# Designing a minibinder against a Pseudomonas DUF2505 protein

The target is a DUF2505 domain-containing protein from Pseudomonas.

Target sequence: MKVNLEHKYNVDVDSLFALFQDPEFIIERYLETGSPSASLLELSDDDGVVIRVERVVEVDVPAFLGKFMQPTTQVLQTEHWHGEPGGPYINDMQVEIKGTPVKLHLTMQLLARGKGCVNLVEIDTKCGIPLIGSKIADFVARDAERTANLEYDFIKSYLKRK

Starting binder sequence: MIISVEALYEVLRRASPADAFFIFLALYNQLLEKLEEAREGGEGDEEEVEEYEEAMRELLEAFERVFDEWERR

In silico complex, binder last:
Amino acid sequence: MKVNLEHKYNVDVDSLFALFQDPEFIIERYLETGSPSASLLELSDDDGVVIRVERVVEVDVPAFLGKFMQPTTQVLQTEHWHGEPGGPYINDMQVEIKGTPVKLHLTMQLLARGKGCVNLVEIDTKCGIPLIGSKIADFVARDAERTANLEYDFIKSYLKRK
Amino acid sequence: MIISVEALYEVLRRASPADAFFIFLALYNQLLEKLEEAREGGEGDEEEVEEYEEAMRELLEAFERVFDEWERR
């Protein structure tokens, strides 16, 4: 399942890239888009910029299922950014629900456009679960699209405050 | 795994889509781990493998019913 988004911003591309690698912004972004339990596991710049975030998702588990499952699950996000000043900046992001065959891959391209910039987002989801894997991939893609648009709205609001 | 398909379906259909999704994945993962452990076990585990395979089919059927209901909304 593939979804494409175009997000436009009124700041230059280097300023937007700096924001995406800012540890305070990274955590605030997750908090404001519904992931209050995000932890920054890695932020390094040895070979491009690598960002790893772990989220713990709380699930409302009925009591009779409590002996079969924990009321939380872990989601790991890994980003690899490359680029030079003036752009383009390219992000390859992997999202994993630990212990499952659900794979979410996003690519971002930050491009200068006039005095502002644009982020071209491609969402690609795959799931190998028998019978329902394509339905799962479609559900995850739609949720990722919704979340990406929430992040876009948050980023615009954040930039107005700066 | 002692949960009936109908009981699981009722849990999943009443949960929010996000909760139902994560409940399904957690149970799927647990069953998959148990199935893998049973397949690596010694003699006598064939009955256990069949039990986990049946539980897996039932889980997939329950969530498919829930997902089809989401599509009709």

Every structure and outcome described here comes from computational prediction, not from measurement.

## The central helix and its neighbours

What happens on changing the binder's phenylalanine 22 to tryptophan and glutamine 30 to valine?

Prediction: The variant is a poorer predicted binder than the starting design, which remains the parent, the design that variants are built on. On the binder's central helix, Phe22 lies against target Val57, Val59, Thr73 and Ile97, while Gln30 hydrogen-bonds to the backbone of target Phe68. The variant cannot be placed reliably on the target, so crowding by tryptophan and loss of that bond are only possible causes.

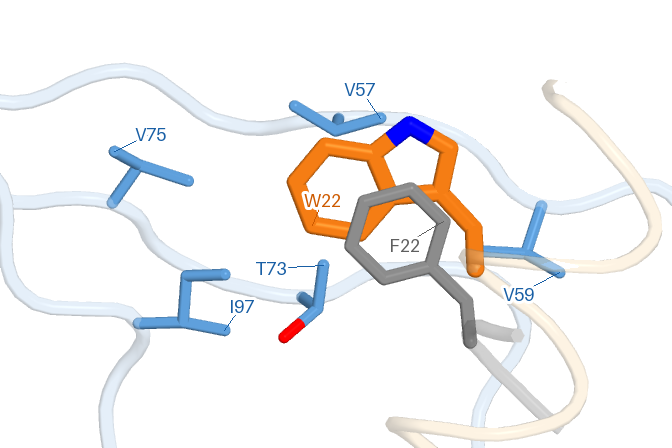
Binder phenylalanine 22 (gray) to tryptophan (orange), with target Val57, Val59, Thr73, Val75 and Ile97 in blue. Only one of the repeated predictions is pictured each time, with dashes for its possible hydrogen bonds; the text follows the consensus of the predictions, so the two can differ.

What about aspartate 19 to tryptophan with tyrosine 28 to asparagine?

Prediction: Predicted binding is greatly reduced, and the parent stays. Binder Asp19 sits against target Val59 and the like-charged Asp60, and binder Tyr28 rests on target Pro101 and Ile129. No dependable arrangement emerges for the variant. Added bulk or the missing tyrosine ring may outweigh any relief of charge repulsion.

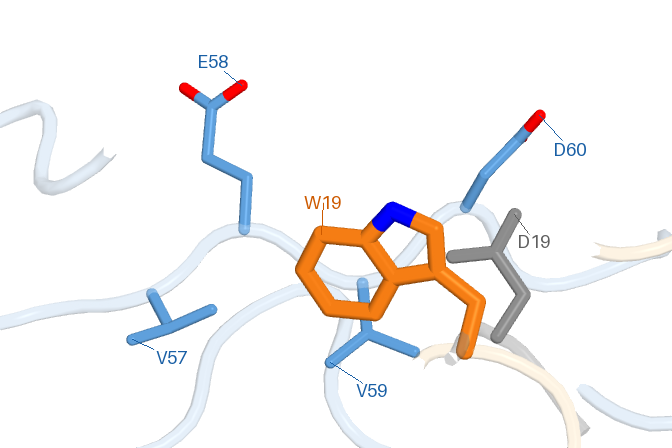
Binder aspartate 19 to tryptophan, beside target Val57, Glu58, Val59 and Asp60.

How does valine 11 to phenylalanine, in the binder's first helix, fare?

Prediction: Predicted binding is essentially unchanged, so the substitution is set aside. Valine touches target Phe64, and the larger ring also reaches target Pro62. Binder Leu27 picks up target Leu65 as well, but the extra contact brings no evident benefit.

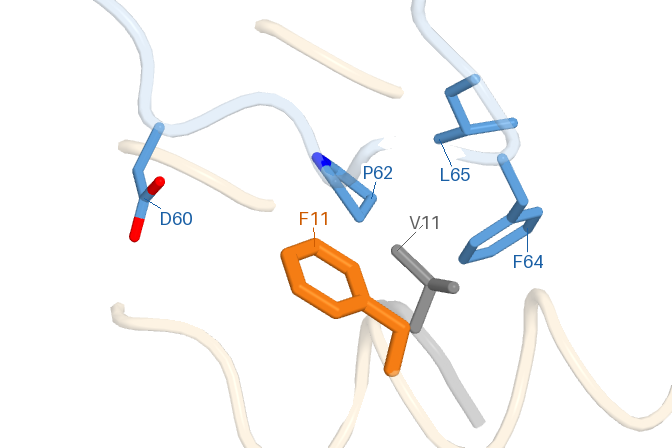
Binder valine 11 to phenylalanine, near target Pro62, Phe64 and Leu65.

What follows from isoleucine 23 to leucine with phenylalanine 63 to tryptophan?

Prediction: This pair gives a poorer predicted binder and is dropped. Binder Ile23 meets target Met69, and binder Phe63, on the third helix, meets target Ile132 and Ile136. Both replacements are hydrophobic, so shape may matter, but the variant's placement is too uncertain to show a cause.

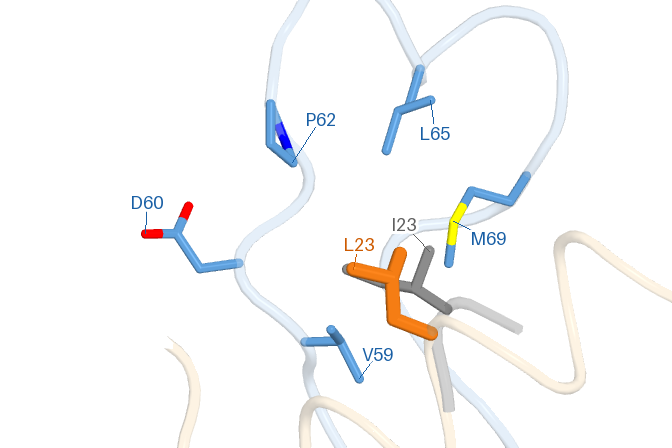
Binder isoleucine 23 to leucine, among target Val59, Pro62, Leu65 and Met69.

## Polar side chains and the target's Phe64–Phe68 helix

What is the effect of glutamate 64 to aspartate, on the binder's third helix?

Prediction: Predicted binding is improved, and this variant becomes the parent. Either acid lies against target Ile132 and forms a salt bridge with target Lys135, so the contacts do not explain the gain. Aspartate is one methylene shorter and may hold the same charge pair with less flexibility to lose.

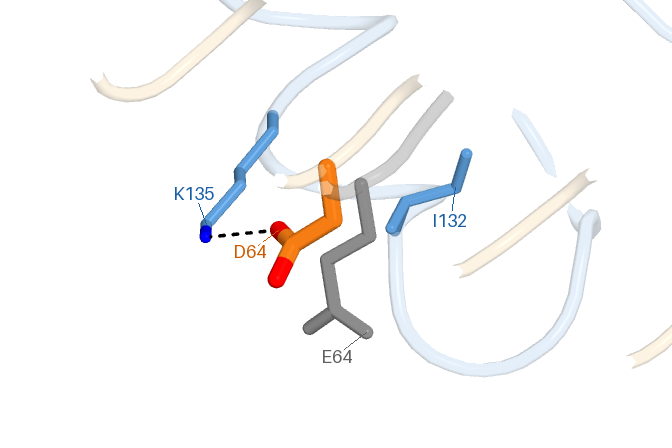
Binder glutamate 64 to aspartate, with target Ile132 and Lys135.

With binder Asp64 in place, what does valine 11 to phenylalanine do?

Prediction: The variant is about as good a predicted binder as the parent, which stays. Valine already reaches target Pro62 and Phe64 here, and phenylalanine has the same partners. Binder Leu27 again gains target Leu65 without apparent effect.

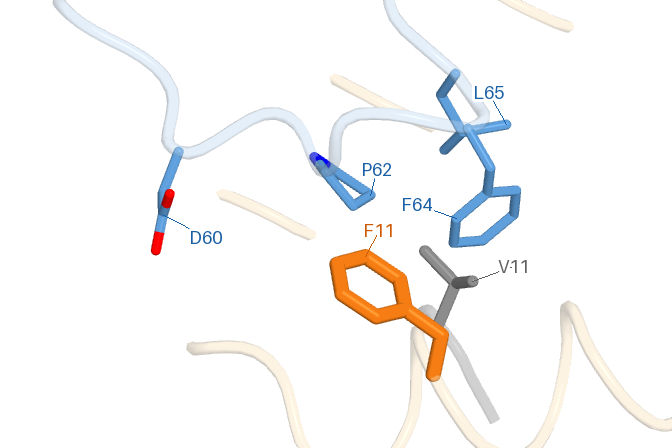
Binder valine 11 to phenylalanine, alongside target Asp60, Pro62, Phe64 and Leu65.

What comes of lysine 34 to arginine, further along the binder's central helix?

Prediction: Predicted binding stays level, and lysine is retained. Neither side chain makes lasting contact with the target, and the positive charge is conserved.

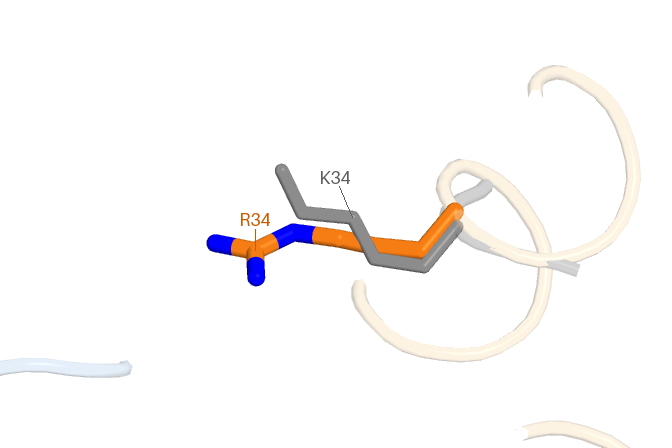
Binder lysine 34 to arginine, with no target residue near enough to draw.

How does the binder respond to glutamine 30 to asparagine?

Prediction: There is no clear change in predicted binding, and the parent stays. Glutamine leans on target Phe68 and hydrogen-bonds to its backbone, whereas the shorter amide only grazes it. Binder Asp19 also loses its contact with target Asp60, including a backbone hydrogen bond. These polar links appear dispensable here.

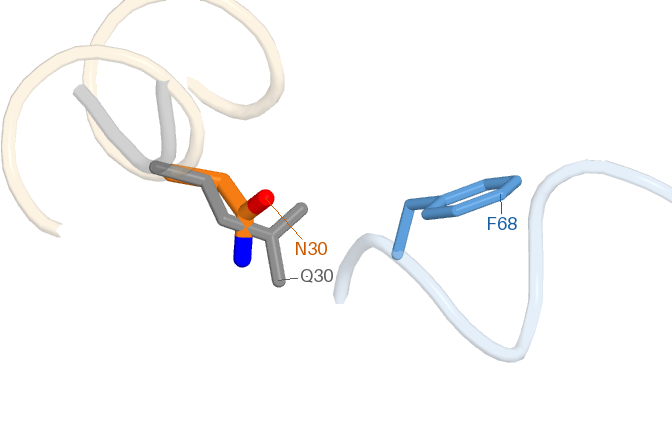
Binder glutamine 30 to asparagine, next to target Phe68.

What if valine 11 to phenylalanine is combined with asparagine 29 to valine?

Prediction: The result is a better predicted binder, and both substitutions are carried forward. Binder Phe11 keeps target Pro62 and Phe64 as partners. On the central helix, position 29 trades a hydrogen bond to the backbone of target Gly99 for contact with Thr100 in the same loop. Since Phe11 alone makes no difference to this parent, the gain probably involves Val29, by itself or together with Phe11. A small nonpolar side chain may suit this spot because it is cheaper to remove from water than an amide.

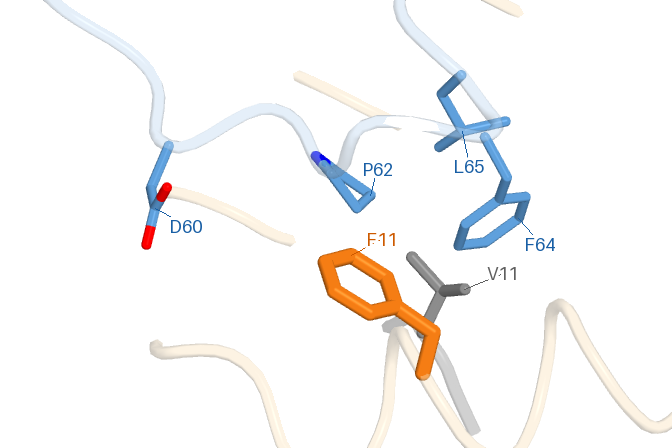
Binder valine 11 to phenylalanine, facing target Pro62, Phe64 and Leu65.

And isoleucine 2 to phenylalanine together with glutamine 30 to asparagine?

Prediction: Predicted binding is improved, making this the new parent. In the binder's opening loop, Ile2 has no stable partner, while Phe2 brushes target Phe68. Binder Asn30 also brushes it, without glutamine's hydrogen bond. Elsewhere, binder Leu27 gains target Phe68 and Met69, and binder Asp19 parts from target Asp60, losing both a hydrogen bond and a like-charge encounter. Better hydrophobic packing and less repulsion could explain the gain, though neither substitution can be credited alone.

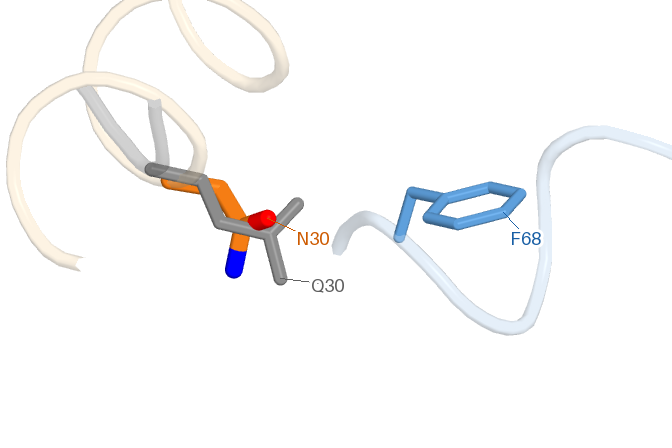
Binder glutamine 30 to asparagine, shown with target Phe68.

## The hydrophobic face and its rim

What do alanine 18 to arginine and glutamate 50 to arginine do?

Prediction: They leave predicted binding about the same and are not kept. Binder Ala18 lightly touches target Phe139, whereas the long arginine hydrogen-bonds to the backbone of target Glu58, with no evident net benefit. Binder position 50, on the third helix, has no steady partner in either form.

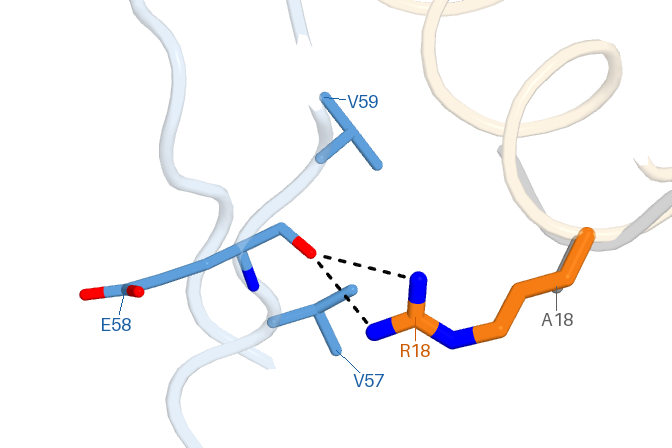
Binder alanine 18 to arginine, near target Val57, Glu58 and Val59.

What is the result of phenylalanine 2 to glutamine, phenylalanine 21 to leucine and phenylalanine 67 to tyrosine?

Prediction: The variant is a poorer predicted binder, so the parent stands. Binder Phe21 spans target Ile97, Ile136, Phe139 and Val140, but leucine reaches only Ile136 and Phe139. Binder Tyr67 adds a hydrogen bond to the backbone of target Lys135 while giving up Ile136 and Phe139, and binder Gln2 no longer touches target Phe68.

Binder Leu8, Leu25 and Leu27 also lose hydrophobic contacts, and binder Asp19 is again near target Asp60. Thinner coverage of the nonpolar surface is a plausible cause, but the substitutions cannot be separated.

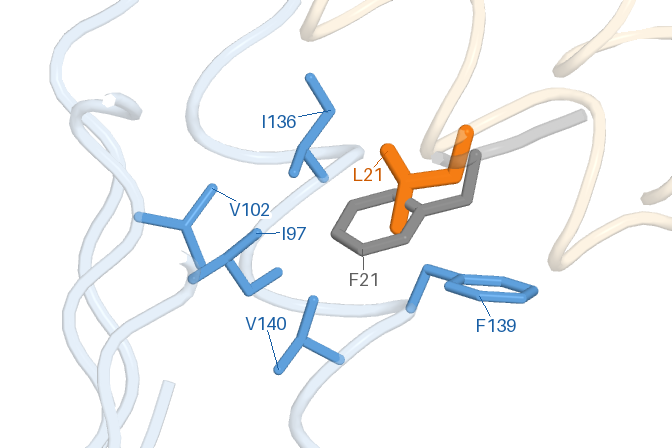
Binder phenylalanine 21 to leucine, among target Ile97, Val102, Ile136, Phe139 and Val140.

How do leucine 8 to tryptophan and leucine 60 to alanine fare?

Prediction: Predicted binding is sharply reduced, and both leucines stay. Binder Leu8 sits against target Leu65, which tryptophan only skims. Binder Leu60 covers target loop residues Pro130 and Ile132, while alanine scarcely reaches Ile132. Contacts shift nearby too: target Phe68 loses binder Ile3 and Leu27 but gains Met1, and target Leu65 gains binder Phe11. Too much bulk at one site, too little at the other, or both may be responsible.

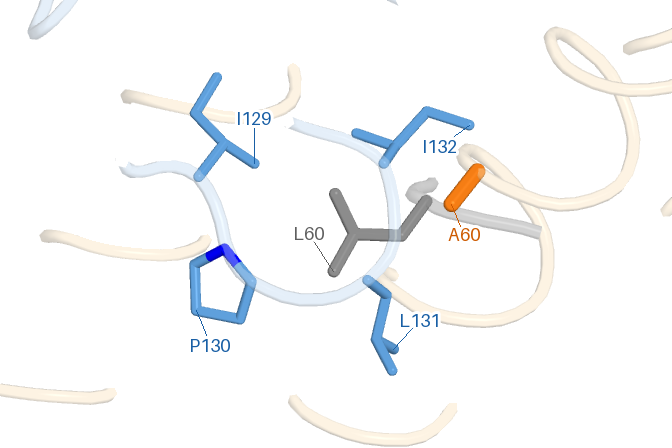
Binder leucine 60 to alanine, beside target Ile129, Pro130, Leu131 and Ile132.

What happens with glutamate 69 to aspartate, on the binder's third helix?

Prediction: This is an equivalent predicted binder, and the parent is retained. The chemical change matches the one at binder position 64, but here neither acid engages the target steadily, which probably accounts for the different outcome.

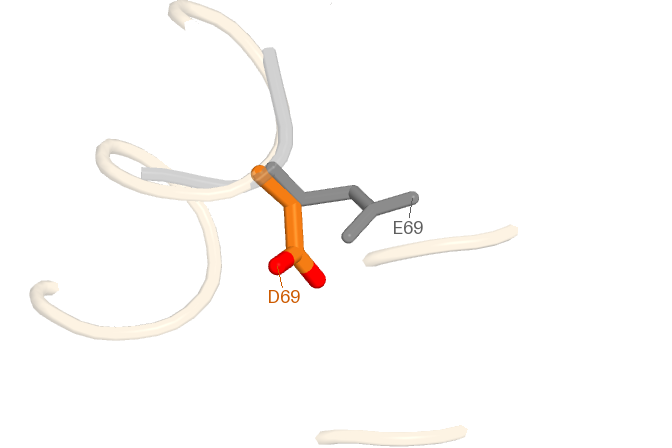
Binder glutamate 69 to aspartate, with no target residue in drawing range.

What about alanine 18 to arginine, phenylalanine 67 to leucine and glutamate 71 to alanine?

Prediction: Together they make a better predicted binder, which becomes the parent. Binder position 18 moves from light contact with target Phe139 to light contact with Val57, Glu58 and Val59. Binder Leu67 keeps target Lys135 and exchanges Ile136 and Phe139 for Ile132, while position 71 has no stable partner before or after. Binder Phe11 gains target Leu65, and binder Leu60 loses target Pro130.

The contacts single out no cause. Leucine may fit better, or a less negative binder may suit target Glu58 and Asp60, although the earlier arginine pair brings no gain.

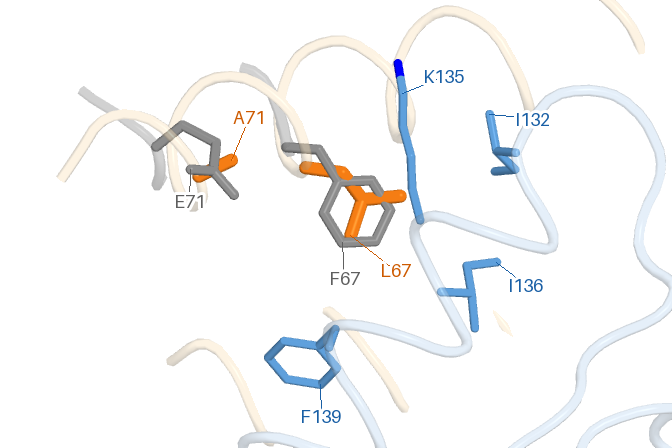
Binder phenylalanine 67 to leucine and glutamate 71 to alanine, with target Ile132, Lys135, Ile136 and Phe139.

In the binder's opening loop, what follows from methionine 1 to serine and serine 4 to threonine?

Prediction: Predicted binding holds steady, and neither substitution is adopted. Binder Met1 only grazes target Lys67 and Phe68, so serine has little to lose, and position 4 makes no persistent contact either way. Binder Phe2 settles onto target Phe68, perhaps compensating.

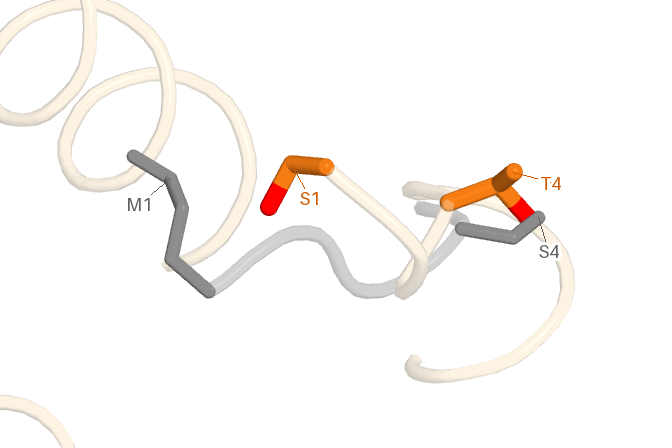
Binder methionine 1 to serine and serine 4 to threonine, with the parent overlaid on the variant and no target residue close enough to draw.

What is the effect of phenylalanine 21 to isoleucine with tyrosine 28 to leucine?

Prediction: The variant is a much poorer predicted binder and is discarded. Binder Ile21 keeps target Phe139 and Val140 but misses Ile97, and binder Leu28 keeps target Ile129 but misses Pro101. Binder Asn30 and Phe63 also lose contacts, while Phe22 and Leu67 gain some. Each ring seems to bridge separate target segments that a smaller side chain cannot span. This fits the earlier variants at both positions, although neither position is ever changed alone.

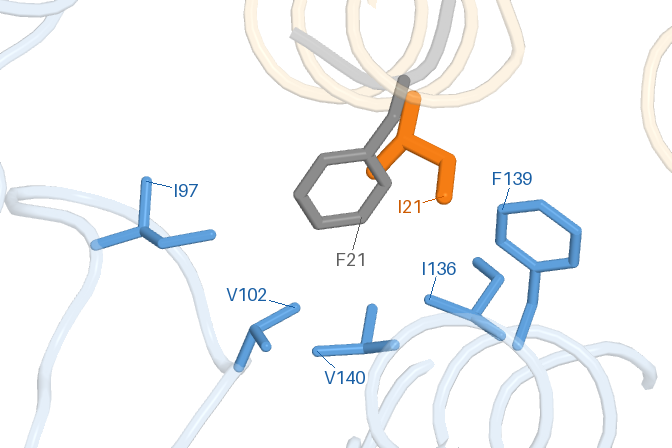
Binder phenylalanine 21 to isoleucine, surrounded by target Ile97, Val102, Ile136, Phe139 and Val140.

## The whole interface

The best design is a far better predicted binder than the start, and its interface is modelled with confidence. It carries the new residues Phe2, Phe11, Arg18, Val29, Asn30, Asp64, Leu67 and Ala71.

Final binder sequence: MFISVEALYEFLRRASPRDAFFIFLALYVNLLEKLEEAREGGEGDEEEVEEYEEAMRELLEAFDRVLDEWARR

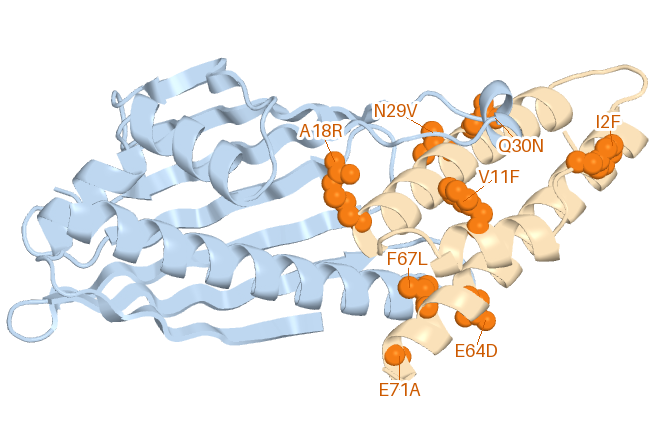
The final complex, with the target pale blue, the binder pale orange and side chains that differ from the start as orange spheres.

The predictions favor a broad hydrophobic face built around the binder's central helix. Aromatic rings suit three positions: Phe21 links target Ile97 to Phe139 and Val140, Phe22 covers target strand residues Val57, Thr73, Val75 and Ile97, and Tyr28 links target Pro101 to Ile129. Binder Ile23, Phe24, Leu25 and Val29 fill in around them.

On one flank, nonpolar binder Ile3, Leu8, Phe11 and Leu27 cover the target's Phe64–Phe68 helix, with valine also tolerated at 11. Either amide serves at binder position 30, and in the final complex Asn30 does hydrogen-bond to the backbone of target Phe68. On the other flank, binder Leu60, Phe63 and Leu67 surround target Ile132, and binder Trp70 meets target Phe139. Acids at binder positions 64 and 68 pair with target Lys135, with aspartate preferred at 64.

The predictions disfavor variants that shrink binder positions 21, 28 or 60, or place tryptophan at 8, 19, 22 or 63, though each warning rests on combined substitutions. Conservative changes away from the interface offer little, and an added hydrogen bond appears to be a poor trade for lost hydrophobic contact.